# Editing a nanobody against an EthD domain-containing protein

The surface this nanobody covers is a largely helical patch, bordered by strands, on an EthD domain-containing protein from Pseudomonadota. It mixes hydrophobic side chains with polar groups that can form hydrogen bonds. All structures and binding outcomes here are computed, and none is measured.

Target: MHKLVALYHEPADRDHFRTHLLEVHLPIVRRFPRLRAMRVAFDLVDASGASSYFAMVECGFDDQADLQEALASPAGIEASQDVPNYAGAGVTILTFDSYDALQGDMA

Starting nanobody: EVQLVESGGGLVQPGGSLRLSCAASGGNIYFFFLGWFRQAPGKEREFVAAINWFLGVTAYADSVKGRFTISADNSKNTAYLQMNSLKPEDTAVYYCAKLSADDDHDWGQGTLVTVSS

Modelled complex:
């Protein structure tokens, strides 16, 4: 499975961030072609109890080509343009192949 | 509404290089797909290259791969098209555009590139 993870920095207004992400942004992302999974987390902490990141969204696709097609689709164009409406403090995008290491099928 | 202003066009010899600029106002280029298109006399406007800096996505038409490089300087809200190994076939008016989901893109006014001996 190929994944995209968005790590959102601490926003100036947590309630606005949470409301806009759930009610406006994620509905756009749900329209990505061939999206297989989408997960969201808030209130991220590290081992010290503090974190530079407030929230995370994870999207899963069958492969990198499917992710790239989704990002370039009409929904992908809408999603990227919507980000400044709620994520003014910044966001880091990571993409990667993911493997189920618990089943031991690594290669 | 975003406004886009192209610059850097001119006359250049075959094999030469030129760098086009697209300055944006009214929107942050970091977050949108910015494209370069070109239109030769008597032809339809054709895709050249696109970038979305936030998503880390670039795309090129086959006819320019390896010769043209799209980039952006987010601090100047400006995108660039570096054109190397220019050919007479690259002669066109080059347009910058903010890509829209409904294909009703926001266009600049264009800058002329002439590749001739």
């Amino acid at each position: 499975m190929h994944k995209l993870v968005a790590l959102y920095h601490e926003p100036a207004d947590r309630d606005h961030f949470r409301t806009h992400l759930l009610e406006v942004h994620l509905p756009i992302v749900r329209r990505f072609p061939r999206l297989r999974a989408m997960r969201v987390a808030f209130d991220l902490v590290d081992a010290s109890g503090a974190s530079s990141y407030f929230a995370m969204v994870e999207c899963g696709f069958d492969d990198q080509a499917d992710l790239q097609e989704a990002l370039a689709s009409p929904a992908g164009i809408e999603a990227s343009q919507d980000v400044p409406n709620y994520a003014g403090a910044g966001v880091t995008i990571l993409t990667f192949d993911s493997y189920d290491a618990l089943q031991g099928d690594m290669a | 509404e975003v406004q886009l202003v192209e610059s850097g066009g001119g006359l250049v010899q075959p094999g030469g290089s030129l760098r086009l600029s697209c300055a944006a106002s009214g929107g942050n280029i970091y977050f949108f797909f910015l494209g370069w298109f070109r239109q030769a006399p008597g032809k339809e406007r054709e895709f050249v290259a696109a970038i979305n800096w936030f998503l880390g996505v670039t795309a090129y038409a086959d006819s320019v791969k390896g010769r043209f490089t799209i980039s952006a300087d987010n601090s100047k809200n400006t995108a660039y098209l570096q054109m190397n190994s220019l050919k007479p076939e690259d002669t066109a008016v080059y347009y910058c555009a903010k890509l829209s989901a409904d294909d009703d893109h926001d266009w600049g006014q264009g800058t002329l590139v002439t590749v001739s001996s």

Numbering runs sequentially along each chain, without an antibody numbering scheme. Each round edits the template, meaning the best nanobody so far, in or near its binding loops, CDR1 to CDR3.

## Round 1: F33I

Q: Does F33I sacrifice predicted binding strength?

A: Yes, a great deal, and the template stays unchanged. In CDR1, F33 lies against the target's L71, A72 and I77. With isoleucine there, the nanobody has no reliably modelled position on the target. Both side chains are hydrophobic, so that property alone is apparently not enough here.

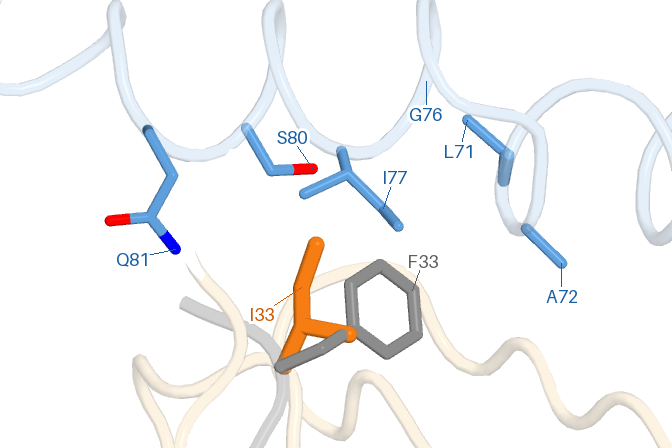
F33I near target L71, A72 and I77, with the old side chain gray, the new one orange and target residues blue. Throughout, dashed lines are the polar contacts of just the one model drawn; only those that persist from model to model count as bonds in the text.

## Round 2: F31Y/G56N/S100N

Q: Quick check on F31Y/G56N/S100N: predicted gain, loss, or wash?

A: Gain, and this becomes the template. Like the phenylalanine before it, Y31 in CDR1 rests on target V83 and P84 and hydrogen-bonds to S80 through its backbone. Position 56 in CDR2 still makes no lasting contact, while N100 in CDR3 brushes target Q81 as well as I77. Such small differences do not explain the gain.

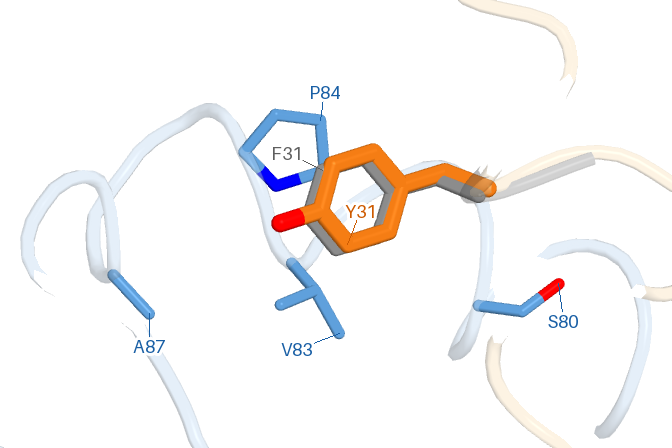
F31Y beside target S80, V83 and P84.

## Round 3: F33T/L34M/F54L

Q: Would F33T/L34M/F54L be expected to bind weaker than the template, or stronger?

A: Stronger, most likely, so all three edits carry forward. T33 keeps target I77 but gives up L71, and position 34 stays out of contact. In CDR2, L54 retains target I93 without the old ring's reach to V83 and V91.

In CDR3, K98 gains a hydrogen bond to target Q81, while A101 leaves E78. The smaller side chains may let the loops settle differently, though no single edit can be credited.

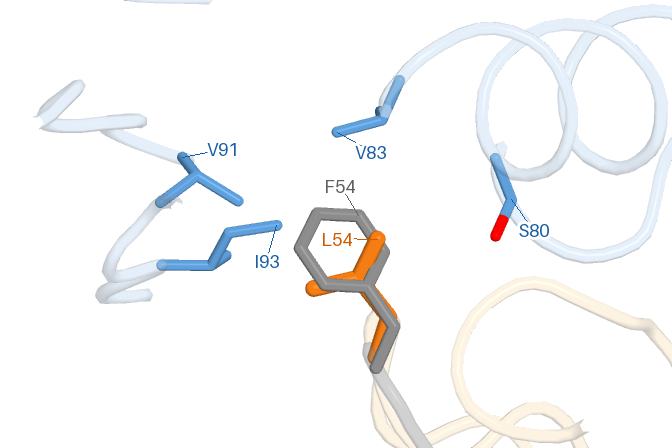
F54L beside target V83, V91 and I93.

## Round 4: T33S/V57P/N100G

Q: Is T33S/V57P/N100G predicted to be favourable or unfavourable for binding?

A: Strongly unfavourable, with no dependable docking, so the template stands. Serine removes a methyl group from the residue facing target I77, and glycine removes the side chain grazing I77 and Q81. Proline replaces a CDR2 valine that touches target L71, and it also restricts the backbone. Any of these could be responsible.

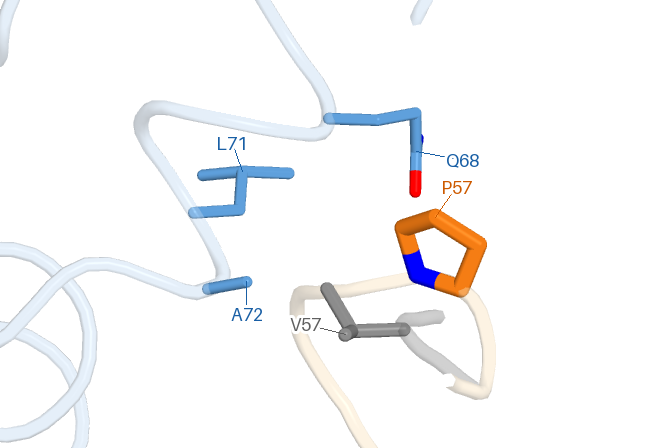
V57P overlaid on the earlier design's pose, near target Q68, L71 and A72.

## Round 5: F32Y/T33I/N52K/L54F

Q: So if I introduce F32Y/T33I/N52K/L54F, does predicted binding go down?

A: Yes, it drops sharply, and the edits are discarded. No clear complex emerges. In the template, F32 skims target S80 and Q81, T33 meets I77, and L54 meets I93. N52 in CDR2 hydrogen-bonds to target S80, a link that a long, charged lysine may not reproduce. Isoleucine at 33 is another suspect, given round 1.

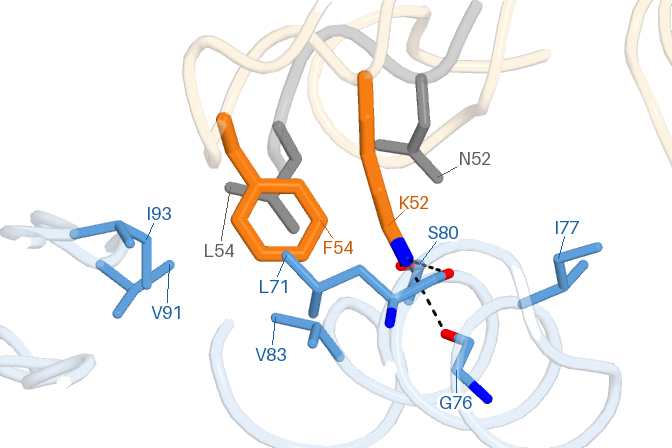
N52K and L54F among target L71, S80, V83, V91 and I93.

## Round 6: L55M/N56L/K98H

Q: Does L55M/N56L/K98H cost any predicted binding strength?

A: Yes, heavily, and the template is retained. The variant's placement is too uncertain to read contacts from. Beforehand, L55 in CDR2 sits against target L71 and S80, N56 just reaches Q68, and K98 hydrogen-bonds to Q81. The shorter histidine might miss that bond, but its effect cannot be separated from the CDR2 changes.

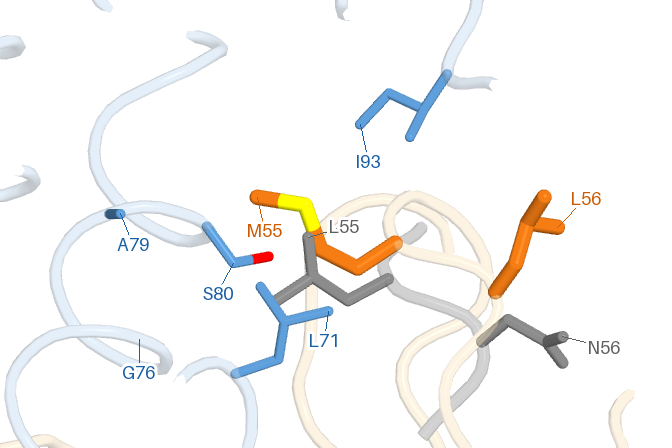
L55M and N56L near target L71, S80 and I93.

## Round 7: Y31Q/N52S/L99N/N100I

Q: Is Y31Q/N52S/L99N/N100I a predicted gain, loss, or wash?

A: A large loss, with no convincing bound arrangement, so nothing carries forward. Glutamine removes the ring covering target V83 and P84, and serine shortens the side chain bonded to S80. L99 and N100 in CDR3 only graze target I77 and Q81, making the first two edits the likelier, though unproven, causes.

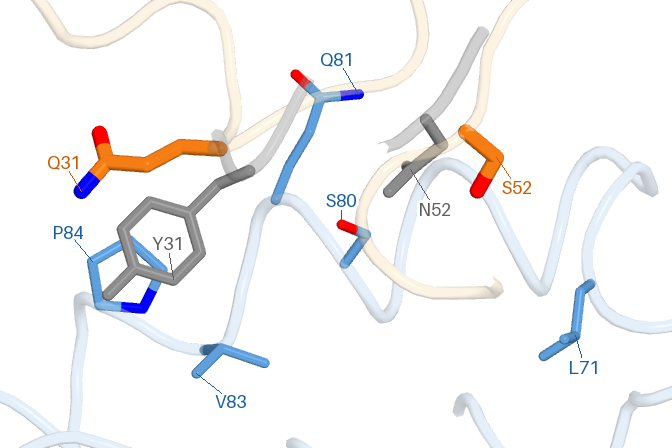
Y31Q and N52S overlaid on the earlier design's pose, near target S80, V83 and P84.

## Round 8: Y31L/T33V/V57L

Q: Would Y31L/T33V/V57L bind weaker or stronger than the template, as modelled?

A: Much weaker, most likely, and it is set aside. The nanobody finds no trustworthy fit. The replaced residues face target V83 and P84, I77, and L71, respectively. Although aliphatic side chains seem suited to those partners, shape may matter too, as may the hydroxyl lost when threonine becomes valine.

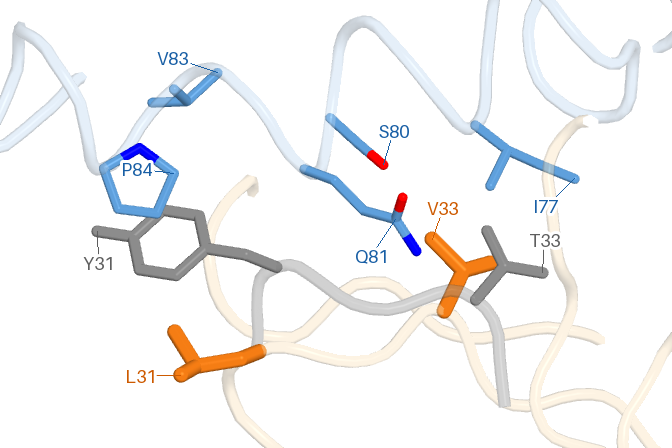
Y31L and T33V near target I77, V83 and P84.

## Round 9: W53V

Q: Does W53V look favourable or unfavourable for predicted binding?

A: Favourable, and it joins the template. Neither tryptophan nor valine at this CDR2 position makes sustained contact with the target, so contacts do not explain the result. Removing a bulky ring might help the loop present its neighbouring residues.

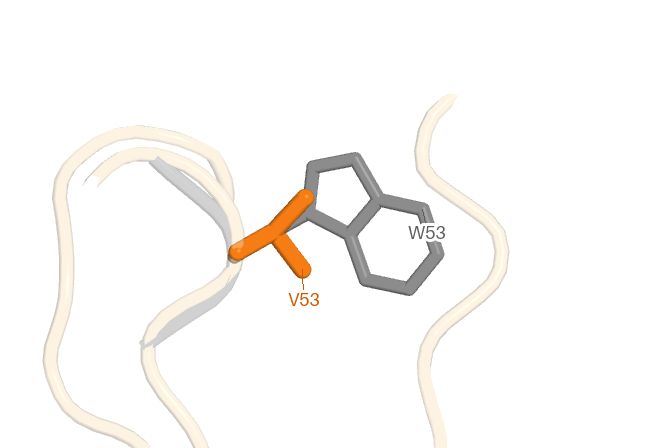
W53V, with no target residue close enough to be drawn.

## Round 10: F32A

Q: If I introduce F32A, is binding expected to go down?

A: Yes, it falls steeply, and F32 stays. The ring touches target S80 and Q81 only lightly, yet with alanine the modelled complex becomes unreliable. This position may need more than a methyl group, either to support CDR1 or to reach Q81.

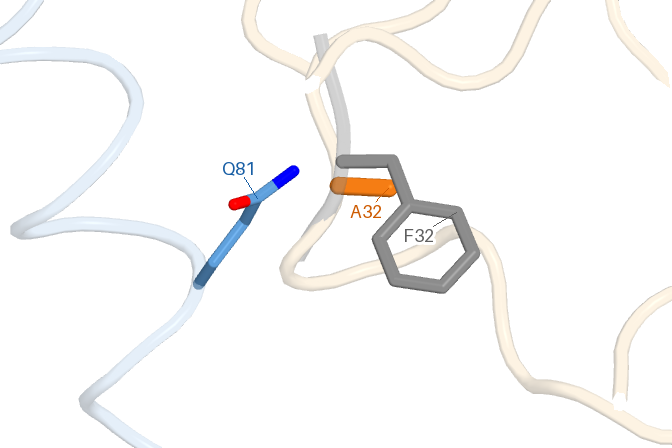
F32A beside target Q81.

## Round 11: N28T/F32L/L55A/D103G

Q: Does N28T/F32L/L55A/D103G sacrifice predicted binding strength?

A: No, strength improves, giving a new template. L32 presses against target Q81, which phenylalanine only skimmed. A55 trades leucine's packing on target L71 and S80 for light touches on L4, L71 and I93. Positions 28 in CDR1 and 103 in CDR3 remain out of contact.

In CDR2, N52 now reaches target L71, L54 reaches V91, and V57 reaches Q68. Hydrogen bonds from Y31's backbone to target S80 and from K98 to Q81 disappear. Closer CDR2 packing may outweigh those losses, but the gain belongs to the edits as a group.

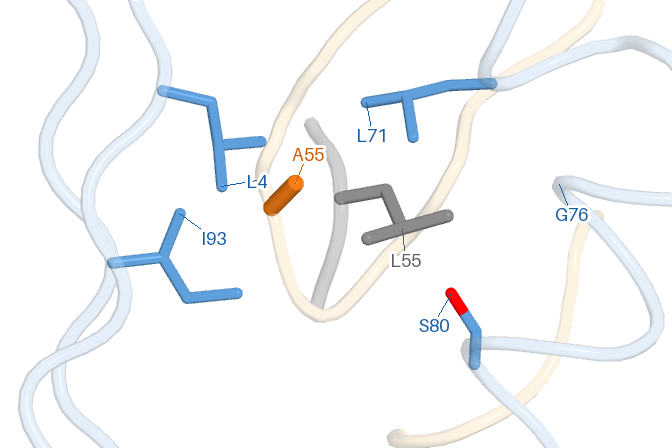
L55A near target L4, L71, S80 and I93.

## Round 12: N52L/V57F/T58F

Q: Quick check on N52L/V57F/T58F: does the prediction show a gain, loss, or wash?

A: Loss, so the template remains. L52 touches target S80 but cannot form asparagine's side-chain hydrogen bond, and it leaves L71. F57 adds target A72 to Q68 and L71, while position 58 still only brushes Q68.

The backbones of Y31 and L99 gain hydrogen bonds to target S80 and Q81, respectively. However, T33 loses target I77, and L54 shifts from V83 and V91 to S80. The added bulk may displace useful hydrophobic packing.

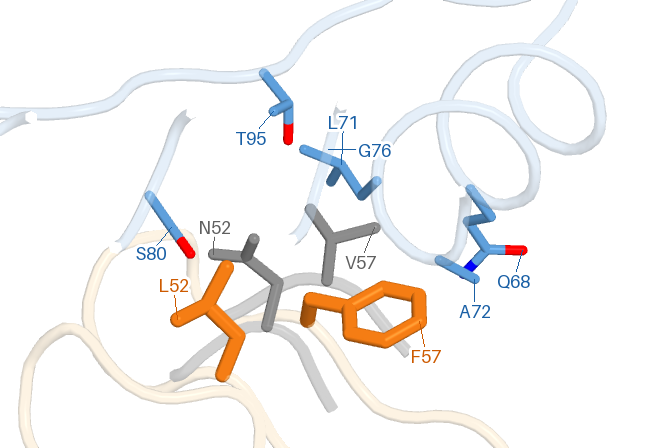
V57F and N52L near target Q68, L71, A72 and S80.

## Round 13: L32N

Q: Would the L32N variant be predicted to bind weaker than the template, or stronger?

A: Probably neither; the two are roughly equal, and L32 is kept. Asparagine replaces packing against target Q81 with a hydrogen bond. Y31 gains a backbone-to-backbone bond with that same glutamine, while T33 loses target I77. These changes may cancel, and Q81 appears to accept either a polar or a nonpolar partner.

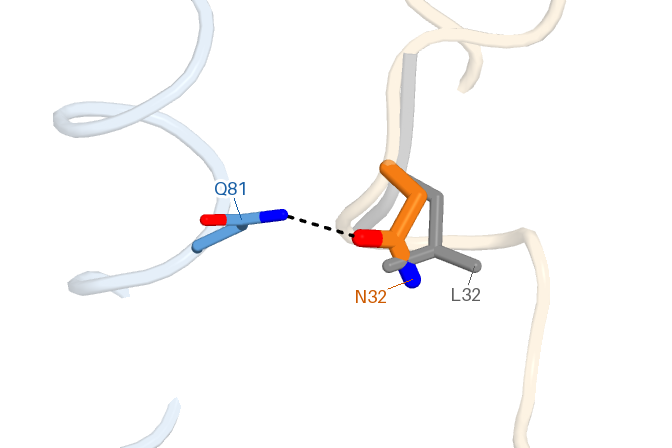
L32N beside target Q81.

## Round 14: Y31Q/L99Y/A101V

Q: Is Y31Q/L99Y/A101V favourable or unfavourable for computed binding?

A: Unfavourable, and it is not adopted. Q31 keeps target P84 but exchanges V83 for Q81. In CDR3, Y99 meets target I77 as leucine does, while V101 contacts I77 and E78 instead of alanine's P74. L54 also loses target V91. Thinner coverage of the hydrophobic V83 and V91 is a plausible cause.

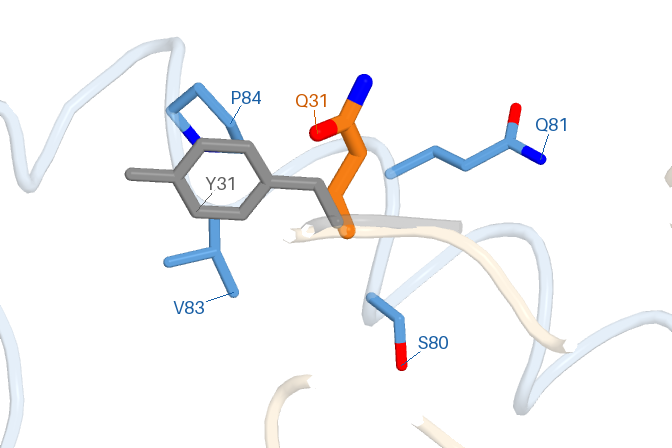
Y31Q near target Q81, V83 and P84.

## Round 15: Y31R/N52G/V57D/L99W

Q: So with Y31R/N52G/V57D/L99W, does modelled binding go down?

A: Yes, drastically, leaving no credible docking, and the template holds. Arginine and aspartate put charges where the template contacts target V83 and P84, and Q68 and L71. Glycine removes the side chain bonded to target S80, and tryptophan adds bulk by I77. Each could contribute.

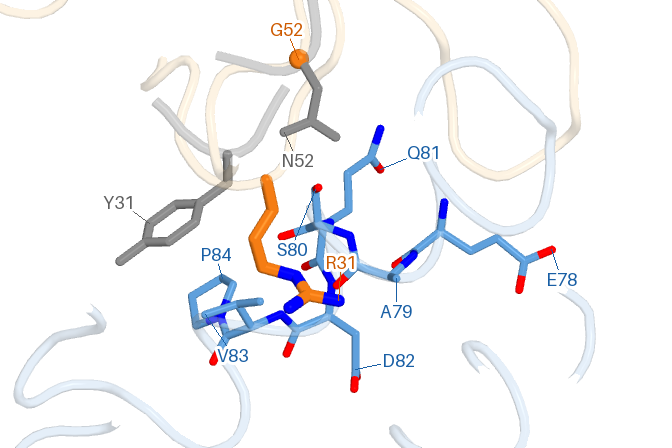
Y31R and N52G overlaid on the earlier design's pose, near target S80, V83 and P84.

## Round 16: Y31M/L32Q/V57S

Q: Does Y31M/L32Q/V57S give up predicted binding strength?

A: Yes, strength is sacrificed, so the template is unchanged. M31 still covers target V83 and P84, and both Q32 and the backbone of L99 gain hydrogen bonds to Q81. But S57 keeps only target L71, losing Q68, and L54 loses V83. The new bonds apparently fail to offset the reduced packing.

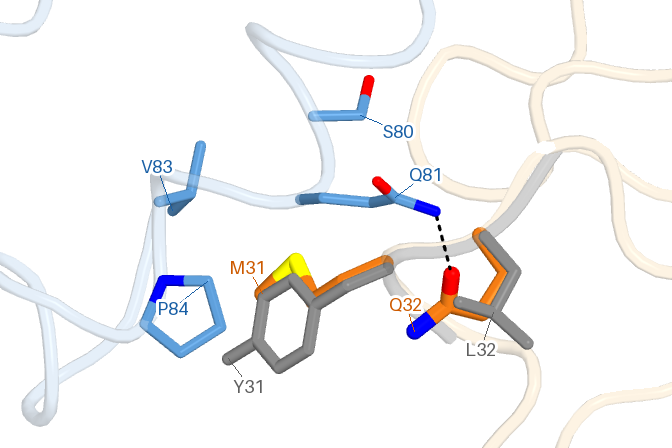
Y31M and L32Q near target Q81, V83 and P84.

## What this target wants from a binder

The best design comes from round 11 and is predicted to bind far better than the start, with a confidently modelled interface.

Final nanobody: EVQLVESGGGLVQPGGSLRLSCAASGGTIYYLTMGWFRQAPGKEREFVAAINVLANVTAYADSVKGRFTISADNSKNTAYLQMNSLKPEDTAVYYCAKLNADGDHDWGQGTLVTVSS

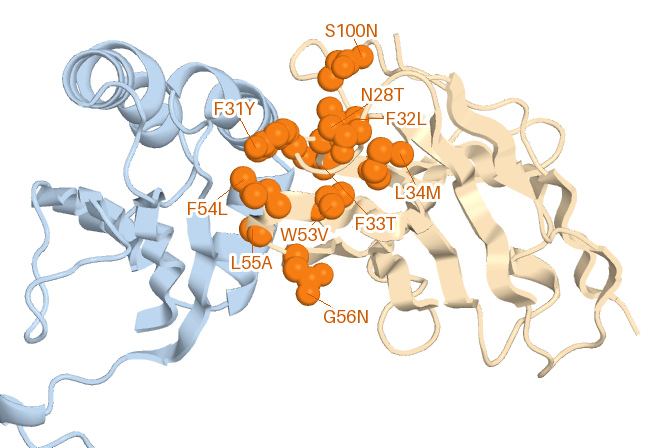
The whole final complex, with the target pale blue, the binder pale orange and side chains that differ from the start as orange spheres.

In CDR1, the predictions favor an aromatic Y31 over target V83 and P84, a mid-sized leucine or asparagine at 32 against Q81, and T33 against I77. In CDR2, they favor N52, which hydrogen-bonds to target S80 and touches L71, flanked by modest hydrophobic side chains: L54 on target V83 and V91, and V57 on Q68 and L71. In CDR3, L99 covers target I77 and the small A101 meets P74. Apart from position 32, these preferences rest mainly on grouped edits.

The clearest things to avoid are alanine at 32 and isoleucine at 33, and valine is preferred over tryptophan at 53. Every variant that replaces N52, V57 or Y31 also fares worse, though always alongside other edits. Extra hydrogen bonds to target Q81 bring no predicted advantage when hydrophobic packing is lost with them.